# Mutating a minibinder against a peptidase M16 domain protein

The target was a peptidase M16 C-terminal domain-containing protein from Micrococcales, possibly a single domain of it.

Target sequence: MLLGGRGPAAGDPRRFTMSVLNAVLGGGMSSRLFQEIREKRGLAYSTYSFSAGYTEAGIFGLYAGCTPARVAEVVGLMDEQWRLLAEEPLSDGELRRAVGQLSGQLVLGLEDTSSRMARLTRSEIATGELWTLEETLAAVRAVTADEVAALAADLRSRPRSLVVVGPFEHDLAGELLAGLA

Starting minibinder sequence: GDDDDNDDGLKVMIVVLVNGDDKKMEKKMDKLIDKLLKKYAKNHNGKYKKIYFKDKDGKDMIAYLLTIELPGSKKAKKKFAFKVLKEMNDLYDQ

Backbone model:
Amino acid sequence: MLLGGRGPAAGDPRRFTMSVLNAVLGGGMSSRLFQEIREKRGLAYSTYSFSAGYTEAGIFGLYAGCTPARVAEVVGLMDEQWRLLAEEPLSDGELRRAVGQLSGQLVLGLEDTSSRMARLTRSEIATGELWTLEETLAAVRAVTADEVAALAADLRSRPRSLVVVGPFEHDLAGELLAGLA
Amino acid sequence: GDDDDNDDGLKVMIVVLVNGDDKKMEKKMDKLIDKLLKKYAKNHNGKYKKIYFKDKDGKDMIAYLLTIELPGSKKAKKKFAFKVLKEMNDLYDQ
């Protein structure tokens, strides 16, 4: 199932705030979605948050894969984590952990390409990509807790779409709506 | 019982939540849902309902519920859900 809506466009100055937001919300085993839905409650096979930016528009969403019997509960938990992120700024500790995790993933992504891509993209890495990484890391480290909360609130202030695919009865819609209300 | 293969059991439920005090957004979403119904509901047994309700804080809300039936593709459930979300988002921008 997916819960989501409008996200930042590719050139949006808040794209780095969006990256930190995703690291906190659904970007790994330490993220809020993973902890609240999978680790604590065992309700989903997979859960995460995501964003994609395009030239004029973007998308933001939360994902969970679960059995039909758990759908309403999981939807409620996903929406609650989005709401909490919007209403309660991160602690300094949580922000620093998320920034550190995201920064490490960015650095490791370059090292994973070193063996096979080195011959094809080495000049591109040497001439531009390393500078782009440093600018990205600096921008990520500059993100504040208030900026993350403001972005989460802005995304949540827009229409939200829940898309559920699978075998379920139509009256499940009433349960989903009650859980979101 | 009988083999109800996954192929025919697939349902897609779309719920769109809009703040009820935003009349401009309500009008825009009414138009977008009409476009979505023309695209999916006619050929896929689509059903539509608009519900006014109050959230737990007493805030006025609108829910747009669309249910459609699709031939099943169990391997494509996740990909299909992403496609629908992206399409809803694209329609919102129109």

Every structure and every judgment of binding here came from computation, with no experimental measurement behind it.

1. The first variant carried V18E in the binder's first strand, where valine rested against target P159. It was predicted to bind more weakly than the starting design, which remained the baseline. Glutamate still reached P159, but binder M25 and M29 no longer did. A charge probably disturbed the nonpolar cluster around the proline ring.

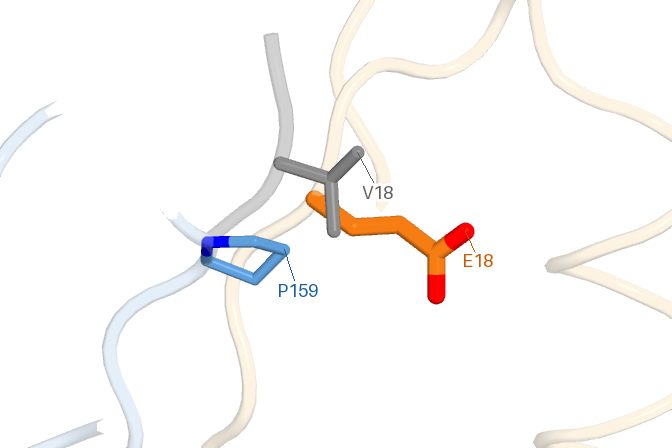
V18E beside target P159, with the old side chain gray, the new one orange and target residues blue. The close-ups each come from a single predicted structure, whose polar contacts are dashed; the discussion ignores those that don't recur across predictions.

2. I51V shortened a second-strand side chain that touched target L177. This variant was predicted to bind more tightly and became the baseline. Valine kept the contact, and binder L65 now reached L177 too. Removing one methyl group may have let the sheet settle more closely around that leucine.

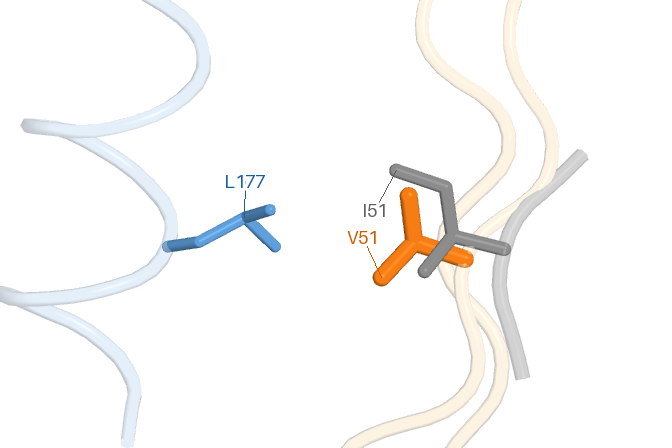
I51V beside target L177.

3. A63F replaced a third-strand alanine that grazed target L177, while K78H replaced a second-helix lysine that hydrogen-bonded to target Y48 and touched Y63. The pair was predicted to bind much more weakly and was dropped. Phenylalanine reached target A173, L176 and L177, but binder M13 lost A173, and histidine lacked the Y48 bond. Crowding against the target helix or loss of the lysine's contacts could have been responsible.

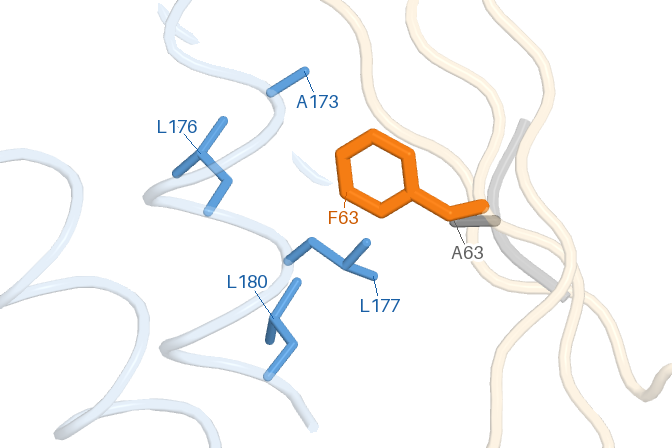
A63F with target A173, L176, L177 and L180.

4. M13I came with N89G. In the first strand, M13 paired its backbone with target V164 and lay against F168, L172, A173 and L176; in the second helix, N89 hydrogen-bonded to the backbone of target G5. Predicted binding was tighter, and both mutations joined the baseline. Isoleucine kept methionine's partners, while glycine only brushed the target. Binder L10 gained target G166 and P167, and binder K11 bonded to the F168 backbone. A β-branched residue may have steadied the strand, though neither mutation was tested alone.

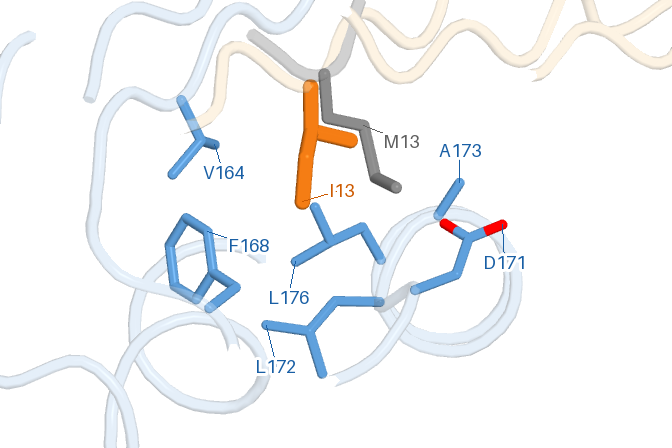
M13I with target V164, F168, L172, A173 and L176.

5. The next variant combined D3V, at a loop position with no lasting target contact, I13Y, in the hydrophobic patch around target F168, and K56T, at a loop lysine near target R83. It was predicted to bind more weakly and was set aside. Tyrosine bonded to the target H170 backbone but lost A173, binder K11 lost F168, and threonine just reached target A181. The ring may have been too bulky, outweighing any relief of repulsion from R83.

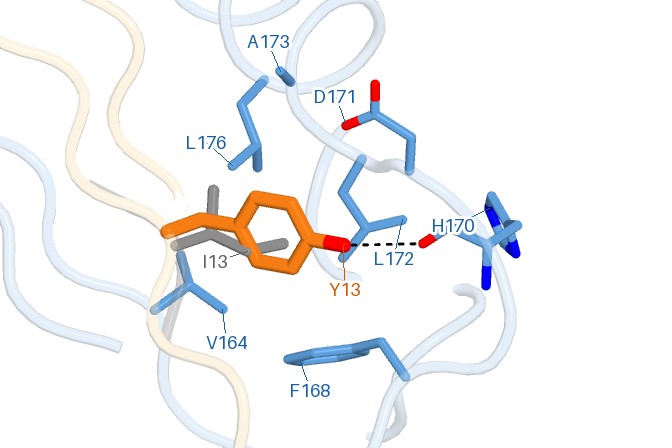
I13Y with target F168, H170, D171, L172, A173 and L176.

6. V18M, F53R and D93R changed the valine on target P159, a second-strand phenylalanine on target L177, and a second-helix aspartate salt-bridged to target R6. Predicted binding was essentially unchanged, so the baseline stood. Binder M18 and R53 kept their predecessors' partners, while R93 exchanged the salt bridge for contact with target A57. Methionine and arginine's aliphatic stem may have preserved enough packing, although opposing effects could also have cancelled.

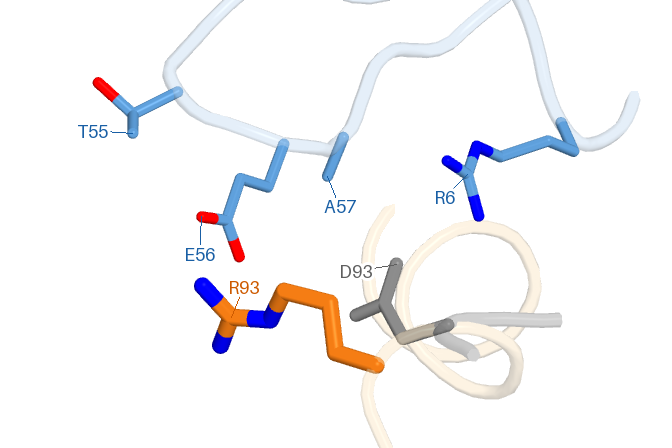
D93R with target R6, T55, E56 and A57.

7. L17R altered a first-strand leucine that paired its backbone with target R160 and leaned on R160 and L180. With it came two second-helix mutations: F82N, where phenylalanine touched target L2 and F50, and Y92L, where tyrosine touched target R6 and R158. The variant was predicted to bind far more weakly and was discarded. Arginine kept the backbone pairing but lost L180 and put a positive charge beside R160. Asparagine scarcely reached the old partners, and L92 lay against target P159. Lost hydrophobic packing at two sites, plus repulsion, was a plausible cause.

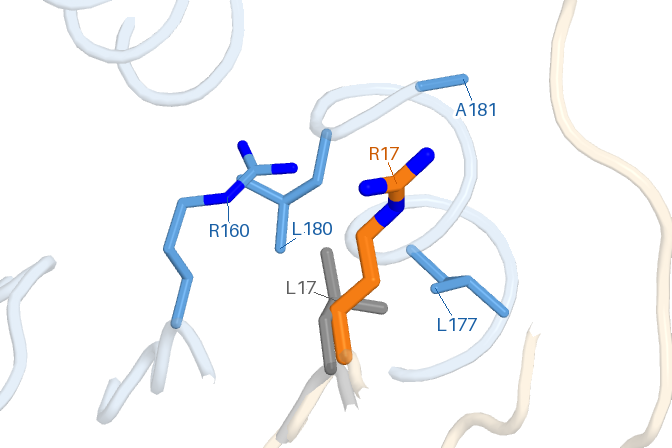
L17R with target R160, L177, L180 and A181.

8. L17E put an acid in place of the same leucine on target R160 and L180, alongside D3Y in the loop that made no steady contact. Much weaker binding was predicted, and neither was kept. Tyrosine found no stable partner. Glutamate formed a salt bridge with R160 and touched target L177, but lost L180, while binder V15 lost target L162. A complementary charge apparently could not replace leucine's nonpolar packing.

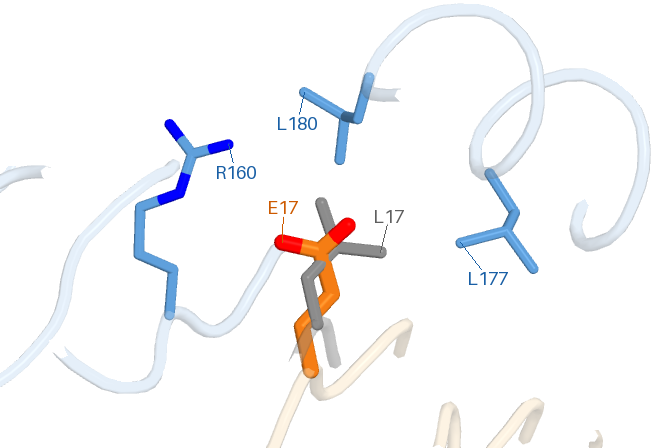
L17E with target R160, L177 and L180.

9. Y92Q removed the second-helix ring that lay against target R6 and R158. The variant was predicted to bind about as tightly as the baseline, which was retained. Glutamine only skimmed those residues and target P159, suggesting that the aromatic contacts at this end of the helix contributed little.

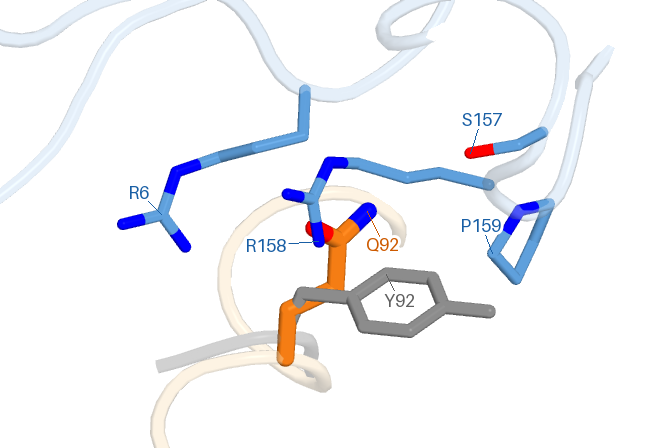
Y92Q with target R6, S157, R158 and P159.

10. L32F in the first helix was combined with M88V and L91V in the second. Of the original residues, only M88 consistently touched the target, at S161. The combination was predicted to bind more tightly, and all three were carried forward. V88 reached target P159 as well as S161, while F32 and V91 stayed off the interface. Binder L85 gained target L2, V51 regained target L177, and the G89 backbone bonded to target R6. The helix may have seated better, through the smaller residue at 88, internal repacking, or both.

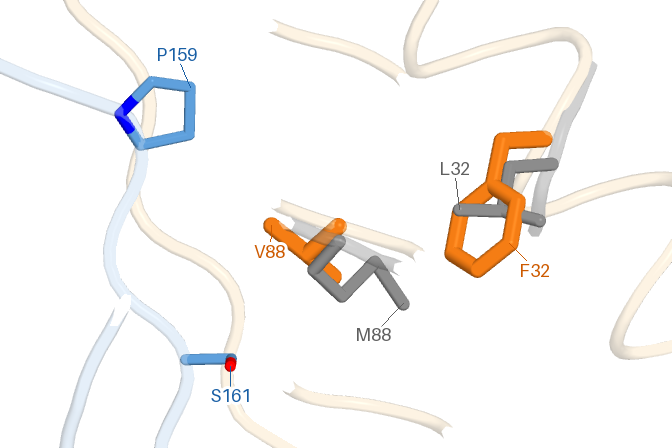
M88V and L32F with target P159 and S161.

11. L17N, K56Y and V88E replaced the leucine on target R160 and L180, the loop lysine whose backbone bonded to target A181, and the valine on target P159 and S161. This variant was predicted to bind far more weakly, leaving the baseline in place. Asparagine kept only the backbone pairing, tyrosine touched A181 without the bond, and glutamate hydrogen-bonded to S161 but lost P159. Making two nonpolar contacts polar probably cost more than the new bond returned.

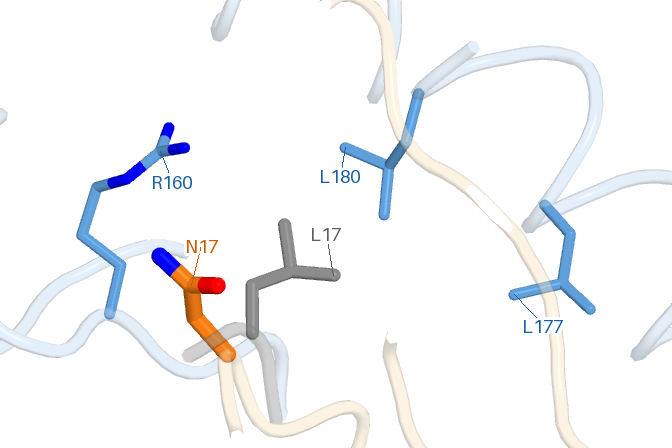
L17N with target R160, L177 and L180.

12. K47I changed a second-strand lysine in glancing contact with target D171. Predicted binding hardly moved, and the lysine stayed. Isoleucine made fuller contact with D171, while binder K56 lost its backbone bond to target A181. A hydrocarbon side chain presumably had little to gain against a carboxylate.

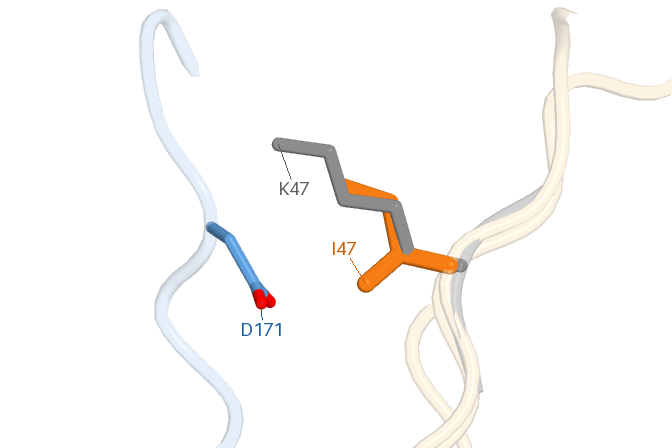
K47I beside target D171.

13. V16N altered a first-strand valine that brushed target R160 and S161, and T67Y a third-strand threonine hydrogen-bonded to target D171. Together they were predicted to bind more weakly and were not retained. Asparagine bonded to S161, while tyrosine lay against target H170 and D171 without threonine's bond. Binder V15 lost target L180, and L85 lost target I59. Removing two β-branched residues may have loosened the sheet.

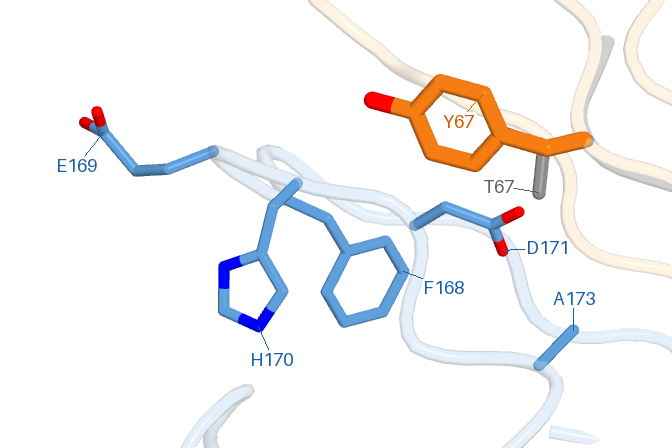
T67Y with target F168, E169, H170, D171 and A173.

14. D55W put a large ring in the second strand, where aspartate had only just reached target A181. The prediction was for weaker binding, so the baseline held. Tryptophan contacted target L180 and A181, but binder V15 and L17 both lost L180, and V51 lost target L177. The ring seemed to win its contacts by displacing existing ones.

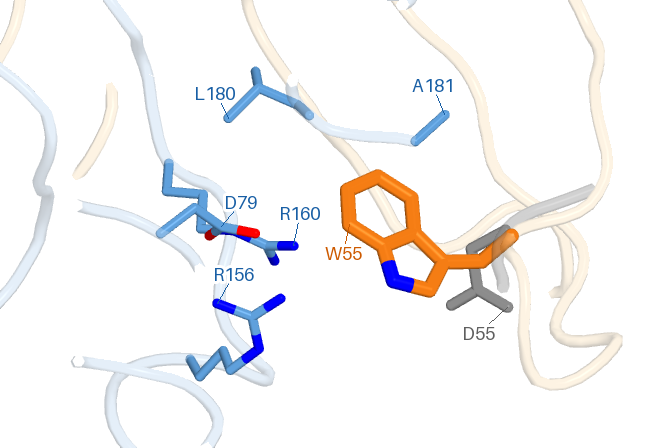
D55W with target R160, L180 and A181.

15. V15Y and L17A changed two first-strand residues that shared target L180 and also touched target L162 and R160, respectively. The variant was predicted to bind much more weakly and was dropped. Both backbone pairings survived, and tyrosine added target L177, but alanine lost leucine's side-chain contacts, and binder M25 and M29 left target P159. Extra bulk at 15 apparently did not make up for the gap at 17, and may itself have shifted the strand.

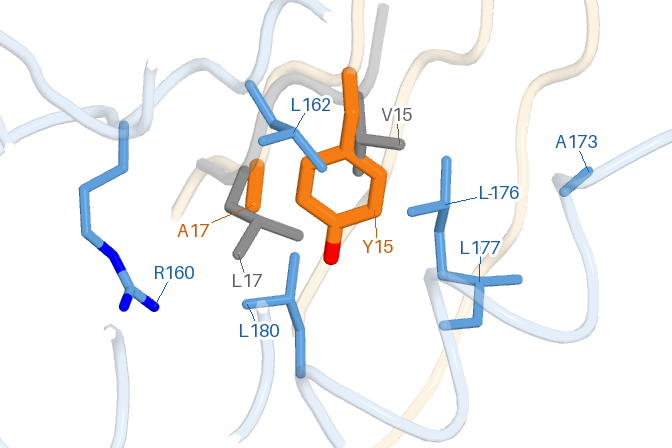
V15Y and L17A with target R160, L162, L177 and L180.

16. I13L changed the isoleucine against target F168, L172, A173 and L176, while A63M lengthened the alanine on target L177. Predicted binding was far weaker, and neither mutation was adopted. Leucine lost A173 and L176. Methionine extended to target L180, which binder V15 no longer touched. Altered branching at 13 could have spoiled the fit, as could crowding at 63, a possibility also raised by A63F.

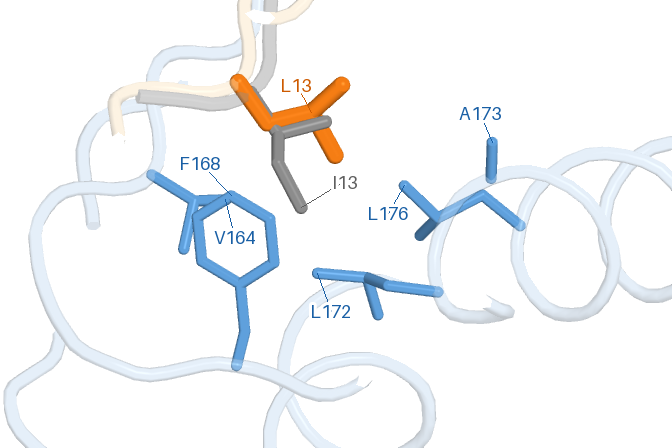
I13L with target V164, F168, L172, A173 and L176.

17. I13V trimmed that same isoleucine, V15L enlarged the valine on target L162 and L180, and L85F replaced a second-helix leucine on target L2, G4, G5 and I59. The variant was predicted to bind much more weakly and was not kept. V13 lost target L176, L15 turned toward target L176 and L177, and F85 lost I59. All three remained hydrophobic, so shape was the likely problem, though their effects could not be separated.

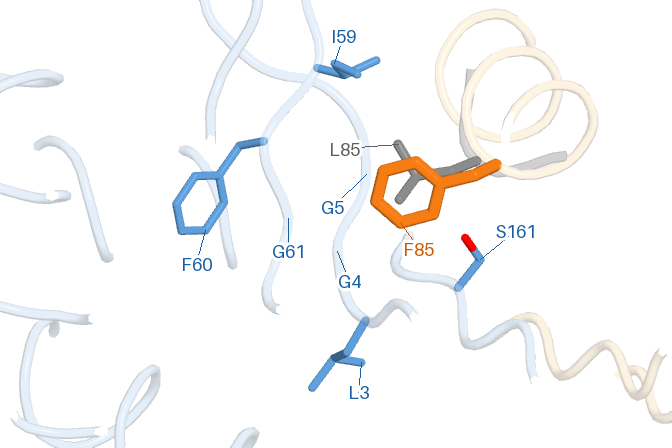
L85F with target G4, G5, I59 and S161.

The best design overall was variant 10, carrying M13I, L32F, I51V, M88V, N89G and L91V. It was predicted to bind far more tightly than the starting design, and its interface was modelled with confidence.

Final sequence: GDDDDNDDGLKVIIVVLVNGDDKKMEKKMDKFIDKLLKKYAKNHNGKYKKVYFKDKDGKDMIAYLLTIELPGSKKAKKKFAFKVLKEVGDVYDQ

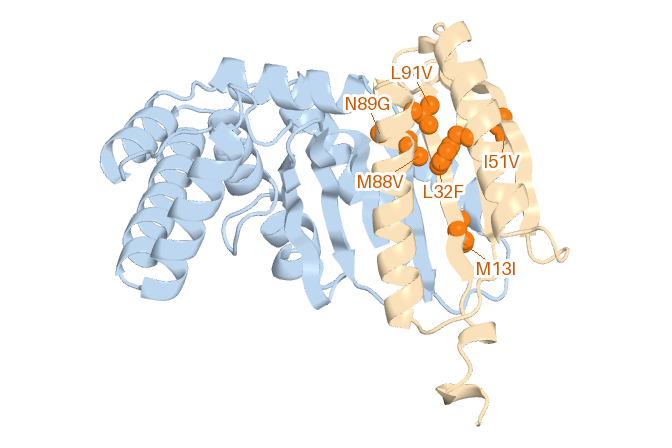
The final complex, with the target pale blue, the binder pale orange and side chains that differ from the start as orange spheres.

The predictions favored a binder that extended the target's sheet, with the backbones of binder K11, I13, V15 and L17 paired to target G166, V164, L162 and R160. Pairing alone was insufficient, since it survived in variants predicted to bind far more weakly. The preferred side chains were nonpolar and closely sized: isoleucine at 13 against target F168, L172, A173 and L176, valine at 15 against L162 and L180, and leucine at 17 against R160 and L180. Every variant lacking L17 fared far worse, although each carried other mutations.

Around that strand, the predictions favored a nonpolar residue at binder position 18 on target P159, and small ones, V51 and A63, facing target L177. On the second helix, the favored design placed hydrophobic F82 and L85 around target L2 and compact V88 on target P159 and S161, whereas the ring at 92 appeared dispensable. The changes to avoid, as far as these often combined mutations showed, were charge at binder positions 17, 18 or 88 and added bulk at 13, 15, 55, 63 or 85. New hydrogen bonds or salt bridges did not rescue predicted binding when that close nonpolar packing was lost.